# Editing a nanobody against Synaptopodin 2-like protein

The target was Synaptopodin 2-like protein: MGIGDYVCVTIGGGAPWGFRLQGGKEHKQPLQVTKVRKKSKACRAGLCEGDELISINSKPCSELTHSEAMQLIDGSSETLQILIKR

The starting nanobody, numbered sequentially along its chain, was: EVQLVESGGGLVQAGGSLRLSCVASGIIPENSLLAWYRQPPGNERDWVATILIGQPAYADSVKGRFTVSRDNAKNTLYLQMNSLEPEDTATYYCWDFIREIWGQGTLVTVSS

Structure prediction before any mutation:
Amino acid sequence: MGIGDYVCVTIGGGAPWGFRLQGGKEHKQPLQVTKVRKKSKACRAGLCEGDELISINSKPCSELTHSEAMQLIDGSSETLQILIKR
Amino acid sequence: EVQLVESGGGLVQAGGSLRLSCVASGIIPENSLLAWYRQPPGNERDWVATILIGQPAYADSVKGRFTVSRDNAKNTLYLQMNSLEPEDTATYYCWDFIREIWGQGTLVTVSS
């Protein structure tokens, strides 16, 4: 029971993906989804408010400031692979 | 209880190559995020490389020189290290993000 619910969410179609984050390494807080826009690519892929991001395109979120995470997300051209802990 | 055991470390001259292995004592799920970290002497552990479902990611300092891979049939994570530099000297650890377990480490020493 110590593993938690890990889900790999793959969002297609390119930016904008339709979600917002808070947190990051510089704030010593986990990256978490704060908003998911209705009918967005992120919403259709199953991303939910409160999801904690563990990796973005396999890069661990513990290594990312908020702005680095946003740059990586916005720079993804066709697909965005996110591992989340729910 | 799953354990991770690293091997393949040793002493190598600058410009040389090593291949590290990390063997798990149990089945690691295919969707596990597996990573290599390294701890230089007297320093904190630094992220080196990660792999999730065949997609690797690398720290800038090792891009183009290191390759991470995994063999699910053998429950083994690999790190191929080429063009080694003295700055790569560290104890290398594998890490499983889901199970939150570390290996014991394997020492890599790169001499000039």

All structures and binding effects described here came from computation, not from measurement.

## 1. Isoleucine 98 to glutamate

What this mutant did to predicted binding was reduce it relative to the template, the best design so far and initially the starting nanobody. In the binder's CDR3, Ile98 had rested against target Ile3 and Tyr6, whereas glutamate kept only Tyr6. A charge may have been unwelcome beside these largely nonpolar side chains.

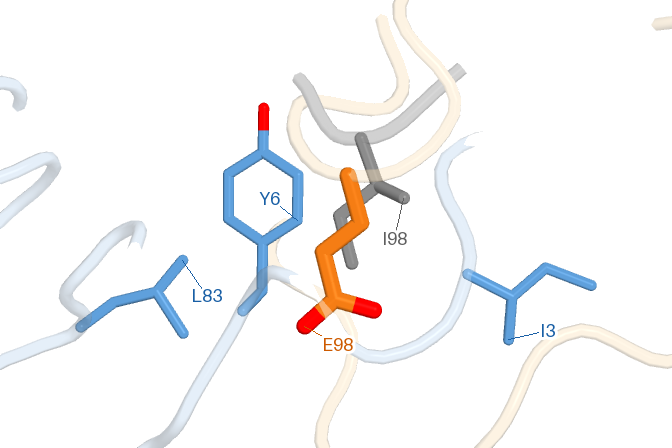
Isoleucine 98 (old side chain, gray) to glutamate (new, orange), with target Ile3, Tyr6 and Leu83 (blue). Here and below, any dashes link polar atoms that lie close in one sampled model; the text counts only contacts that most of the models share.

## 2. Leucine 52 to glycine

With this edit, the binder was predicted to bind worse than the template. Leu52 in CDR2 had leaned on target Gln81, and the mutant could not be placed reliably on the target. Glycine removes the side chain and loosens the backbone, and either could have mattered.

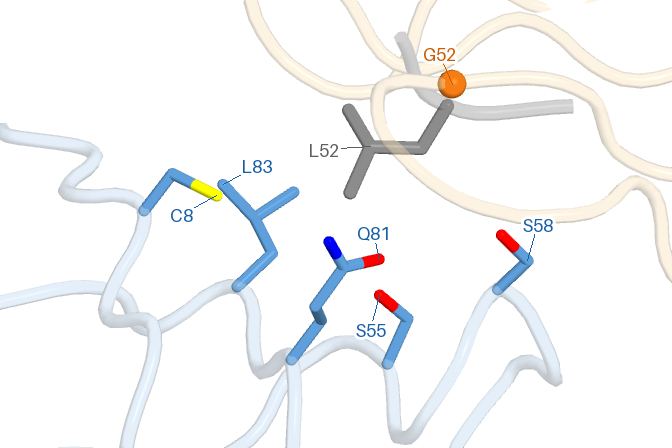
Leucine 52 to glycine, with target Cys8, Ser55, Ser58, Gln81 and Leu83.

## 3. Asparagine 31 to leucine

When leucine went into this CDR1 position, predicted binding went down. Binder Asn31 had only grazed target Tyr6 and Leu83, yet the mutant had no dependable binding pose. Such faint contacts did not explain the loss.

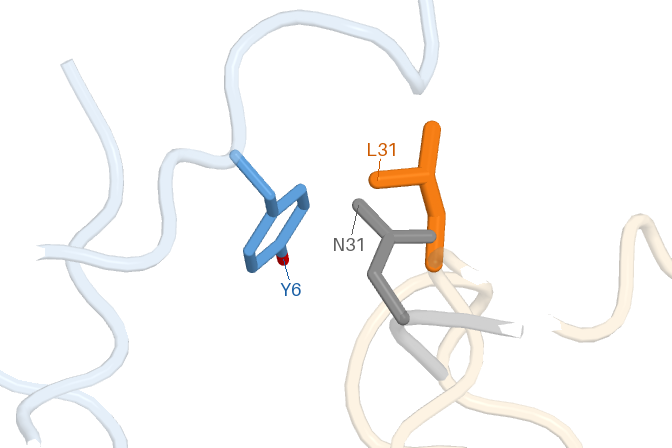
Asparagine 31 to leucine, with target Tyr6.

## 4. Isoleucine 53 to methionine

The effect of this edit was to improve predicted binding, and the mutant became the template. Ile53 in CDR2 had sat against target Cys8, while methionine only brushed Cys8 and Gln81. Nearby, binder Thr50 shifted its packing from target Ser58 to Pro60 and gained a hydrogen bond to the Ser58 backbone, and binder Gln55 gained one to target Gln81. The flexible, unbranched methionine may have let the loop settle into these bonds.

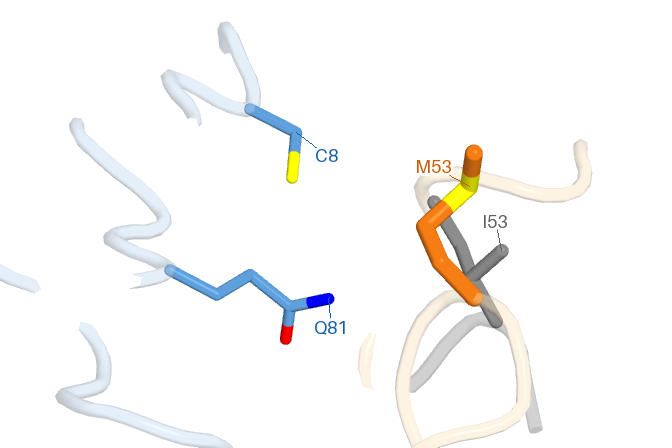
Isoleucine 53 to methionine, with target Cys8 and Gln81.

## 5. Isoleucine 28 to leucine

Once this edit was made, the binder was expected to bind worse, so the template stood. Neither side chain at this CDR1 position touched the target steadily, which suggested an indirect effect. Among several shifts, binder Leu52 gained a backbone hydrogen bond to target Ser58, but binder Gln55 lost its bond to target Gln81, and binder Leu33 left target Ser55.

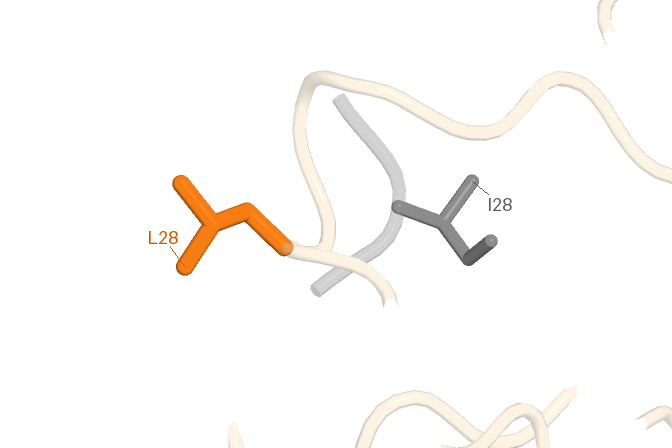
Isoleucine 28 to leucine, with the old binder laid onto the new pose and no target residue near enough to draw.

## 6. Proline 29 to phenylalanine and leucine 33 to phenylalanine

With both CDR1 edits in place, predicted binding fell, and neither was kept. Binder position 29 had no lasting target contact before or after. Binder Leu33 had touched target Ser55 and Leu83, while phenylalanine retained only Leu83. The ring may have fitted poorly, or losing proline may have loosened the loop, but the pair could not be separated.

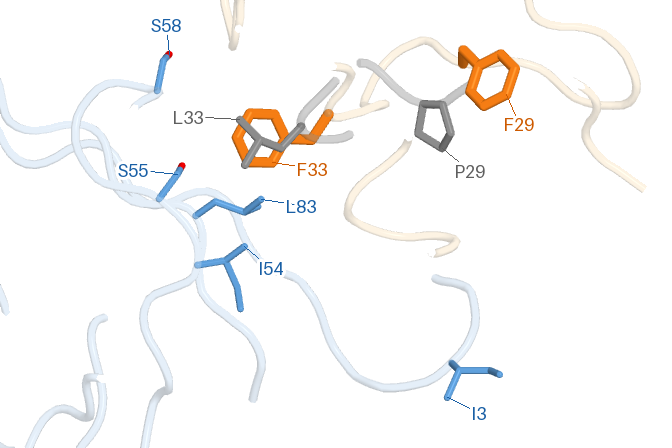
Leucine 33 and proline 29 to phenylalanine, with target Ile3, Ile54, Ser55, Ser58 and Leu83.

## 7. Leucine 52 to glutamine and isoleucine 98 to phenylalanine

What this pair did was weaken predicted binding, leaving the template unchanged. Binder Phe98 reached beyond target Tyr6 to Ile3 and Leu83, and binder Glu100 gained a salt bridge with target Lys85. However, binder Gln52 only skimmed the surface where leucine had pressed on target Gln81, and binder Gln55 lost its hold on that residue too. Losses in CDR2 may have outweighed gains in CDR3, though neither edit could be blamed alone.

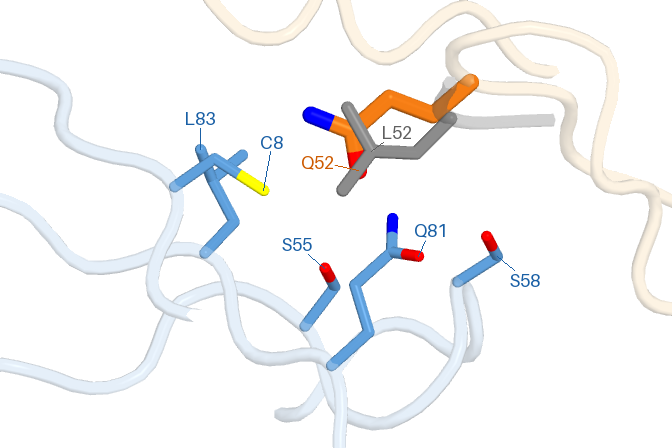
Leucine 52 to glutamine, with target Cys8, Ser55, Ser58, Gln81 and Leu83.

## 8. Isoleucine 98 to threonine

Given threonine here, the binder was predicted to bind about as well as the template, which was retained. Both side chains lay against target Tyr6, suggesting that a smaller, uncharged polar residue could serve this contact.

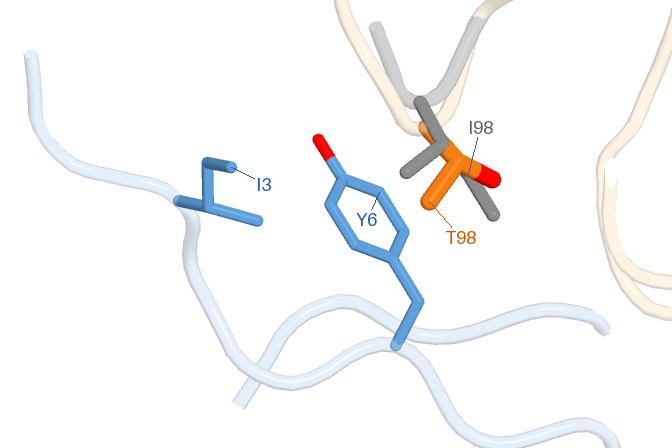
Isoleucine 98 to threonine, with target Ile3 and Tyr6.

## 9. Asparagine 31 to histidine

When histidine was introduced, computed binding dropped, and the edit was set aside. Binder Asn31's glancing contacts with target Tyr6 and Leu83 gave way to no steady contact, and binder Thr50 moved its packing from target Pro60 back to Ser58. As leucine had also fared worse, the position seemed to prefer the compact asparagine.

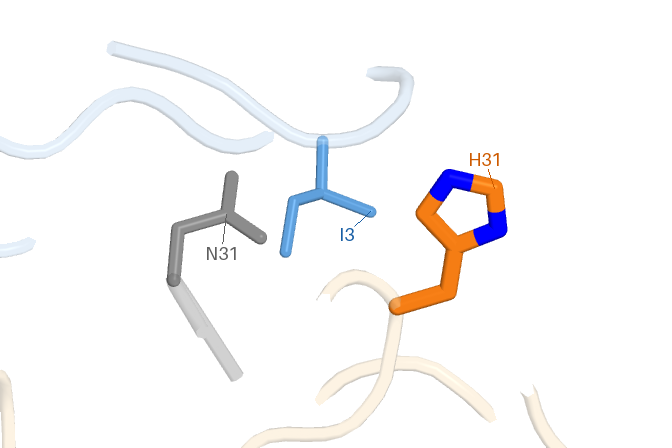
Asparagine 31 to histidine, with the old binder laid onto the new pose and target Ile3 drawn.

## 10. Isoleucine 98 to asparagine

This edit's effect on predicted binding was to improve it, and Asn98 joined Met53 in the template. Asparagine rested on target Tyr6 as isoleucine had, while binder Gln55 lost its packing against target Gln81. The contacts did not account for the gain.

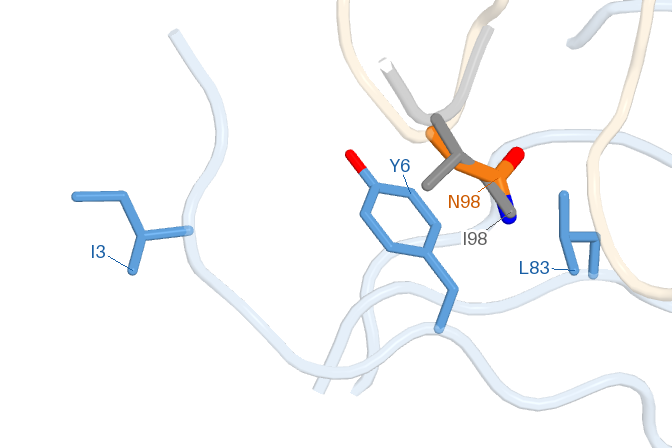
Isoleucine 98 to asparagine, with target Ile3, Tyr6 and Leu83.

## 11. Threonine 50 to serine and leucine 52 to glutamine

With these edits made, the binder was predicted to bind better, and both entered the template. Binder Ser50 kept the hydrogen bond to the backbone of target Ser58 but gave up Pro60. Binder Gln52 still packed against target Gln81, adding a hydrogen bond to it and backbone hydrogen bonds to Ser58 and Gln81. Binder Asn31 and Met53 settled onto target Cys8 and Gln81 respectively, and binder Asn98 moved from target Tyr6 to Leu83.

Glutamine had made only light contact in mutant 7, so the smaller serine perhaps let CDR2 sit closer. Neither edit was tested alone.

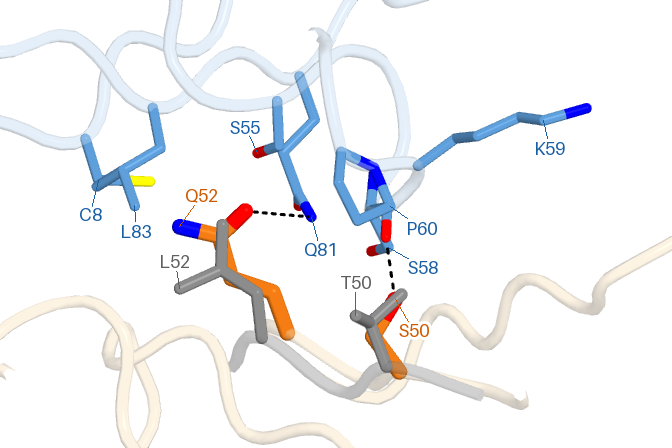
Threonine 50 to serine and leucine 52 to glutamine, with target residues including Ser58, Pro60 and Gln81.

## 12. Serine 50 to phenylalanine

When phenylalanine took this position, predicted binding fell sharply, and serine stayed. Binder Ser50 had hydrogen-bonded to the backbone of target Ser58, and no trustworthy pose emerged for the mutant. The ring lacked a hydroxyl and was probably too large for the space.

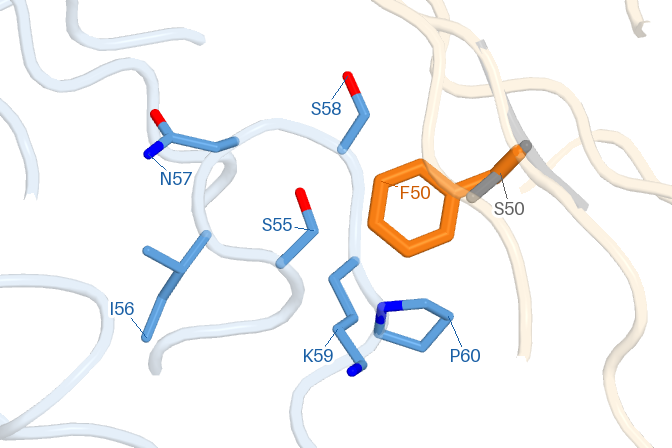
Serine 50 to phenylalanine, laid onto the earlier design's pose, with target Ser55 through Pro60.

## 13. Methionine 53 to aspartate

What aspartate did, relative to the template, was reduce predicted binding, so it was dropped. Binder Met53 had lain against target Gln81, whereas aspartate scarcely reached Gln81 or Cys8. Binder Asn31 also left target Cys8, and binder Gln55 lost its hydrogen bond to Gln81. A short, charged side chain apparently supported this arrangement less well.

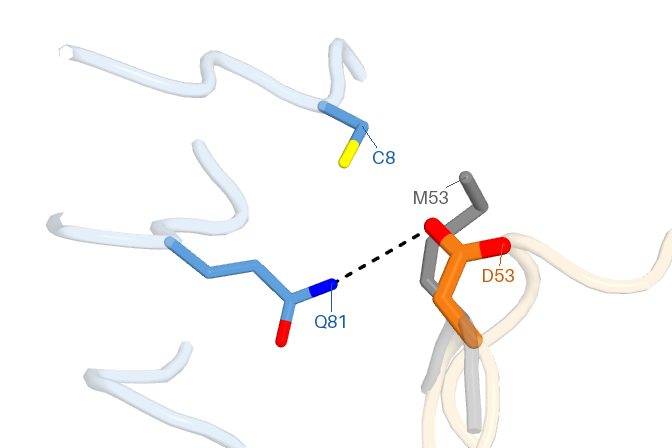
Methionine 53 to aspartate, with target Cys8 and Gln81.

## 14. Proline 56 to isoleucine and phenylalanine 97 to glutamine

Carrying both edits, the binder was expected to bind far worse, and the template stood. Binder Pro56 had brushed target Asn57 and Ser58, while isoleucine made no steady contact. Binder Phe97 had covered target Ile54 and Pro60. Glutamine kept Ile54, lost Pro60, and added packing against Tyr6 and Leu83 with a hydrogen bond to Tyr6. Losing the aromatic ring, proline's rigidity or both may have cost more than these contacts returned.

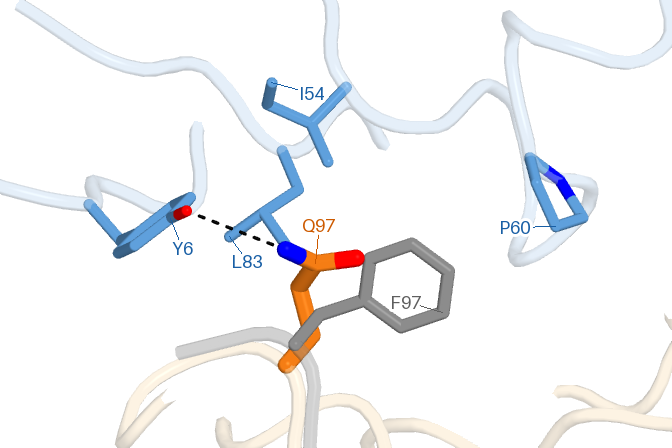
Phenylalanine 97 to glutamine, with target Tyr6, Ile54, Pro60 and Leu83.

## 15. Serine 50 to aspartate

With aspartate here, predicted binding went down steeply, and the edit was discarded. Binder Ser50 had bonded to the backbone of target Ser58, but the mutant's placement was too uncertain to read contacts from. Aspartate normally cannot donate a side-chain hydrogen bond, and burying its charge was probably costly.

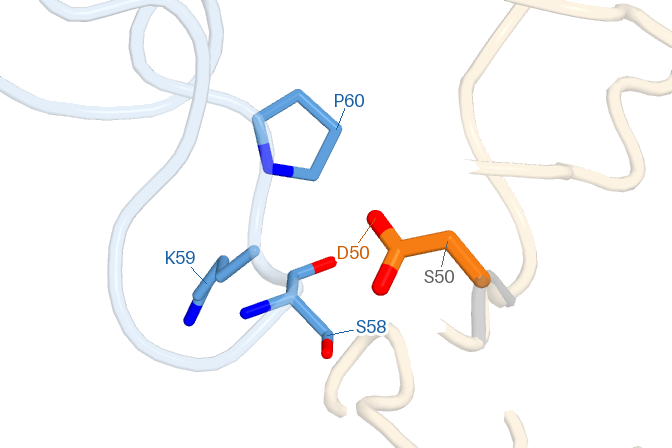
Serine 50 to aspartate, laid onto the earlier design's pose, with target Ser58, Lys59 and Pro60.

## 16. Glutamine 52 to methionine

What this mutant did to predicted binding was improve it, making it the template. Binder Met52 gave up glutamine's side-chain hydrogen bond to target Gln81 but kept the backbone bonds to Ser58 and Gln81, and its packing spread from Gln81 to Cys8 and Leu83. Binder Asn98 also regained target Tyr6. A flexible, nonpolar side chain plausibly suited the hydrophobic Cys8 and Leu83 better than an amide.

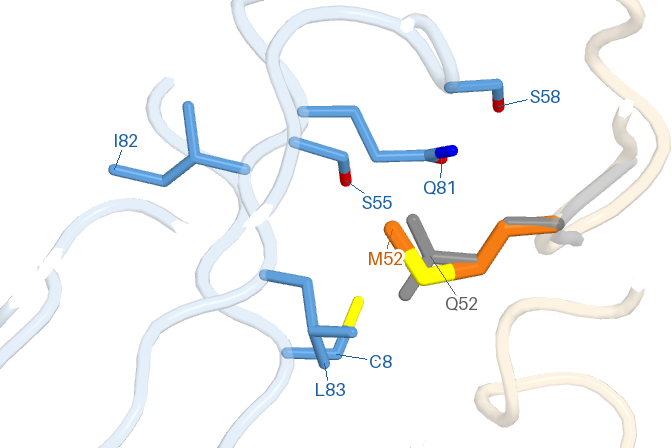
Glutamine 52 to methionine, with target residues including Cys8, Ser58, Gln81 and Leu83.

## The final design and the target's preferences

Mutant 16 was the best design overall: EVQLVESGGGLVQAGGSLRLSCVASGIIPENSLLAWYRQPPGNERDWVASIMMGQPAYADSVKGRFTVSRDNAKNTLYLQMNSLEPEDTATYYCWDFNREIWGQGTLVTVSS

It combined threonine 50 to serine, leucine 52 to methionine, isoleucine 53 to methionine and isoleucine 98 to asparagine. Its interface was modelled with confidence, and it was predicted to bind far better than the starting nanobody.

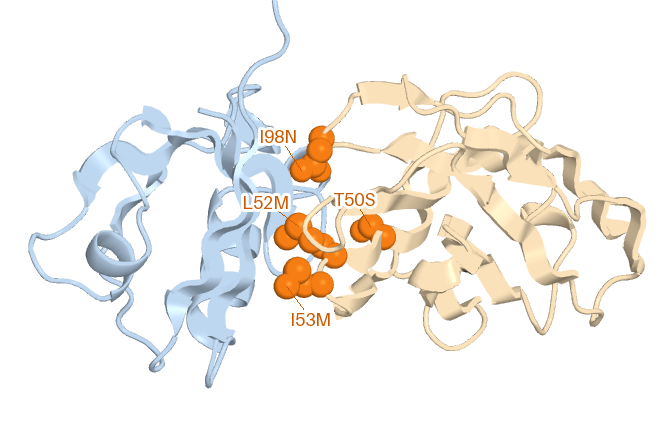
The whole final complex, with the target pale blue, the binder pale orange and side chains that differ from the start as orange spheres.

The predictions favored a CDR2 hydrogen-bonded to target Ser58 and Gln81. That meant a small hydroxyl side chain at binder position 50, flexible nonpolar methionines at 52 and 53, and support from Gln55. Elsewhere on the binder they favored asparagine at 31, beside target Cys8, and at 98, beside target Tyr6 and Leu83.

Retained binder residues completed the modelled interface, though none was tested alone. Leu33 met target Ser58 and Leu83, Ala57 met Ser58 and Lys59, the aromatic Trp47 and Phe97 both touched Pro60, and Glu100 paired with Lys85 and Tyr6.

The predictions argued most strongly against bulk or negative charge at binder position 50, and against the paired replacement of Pro56 and Phe97. They also disfavored glycine at 52, acidic residues at 53 or 98, and every CDR1 mutant tried.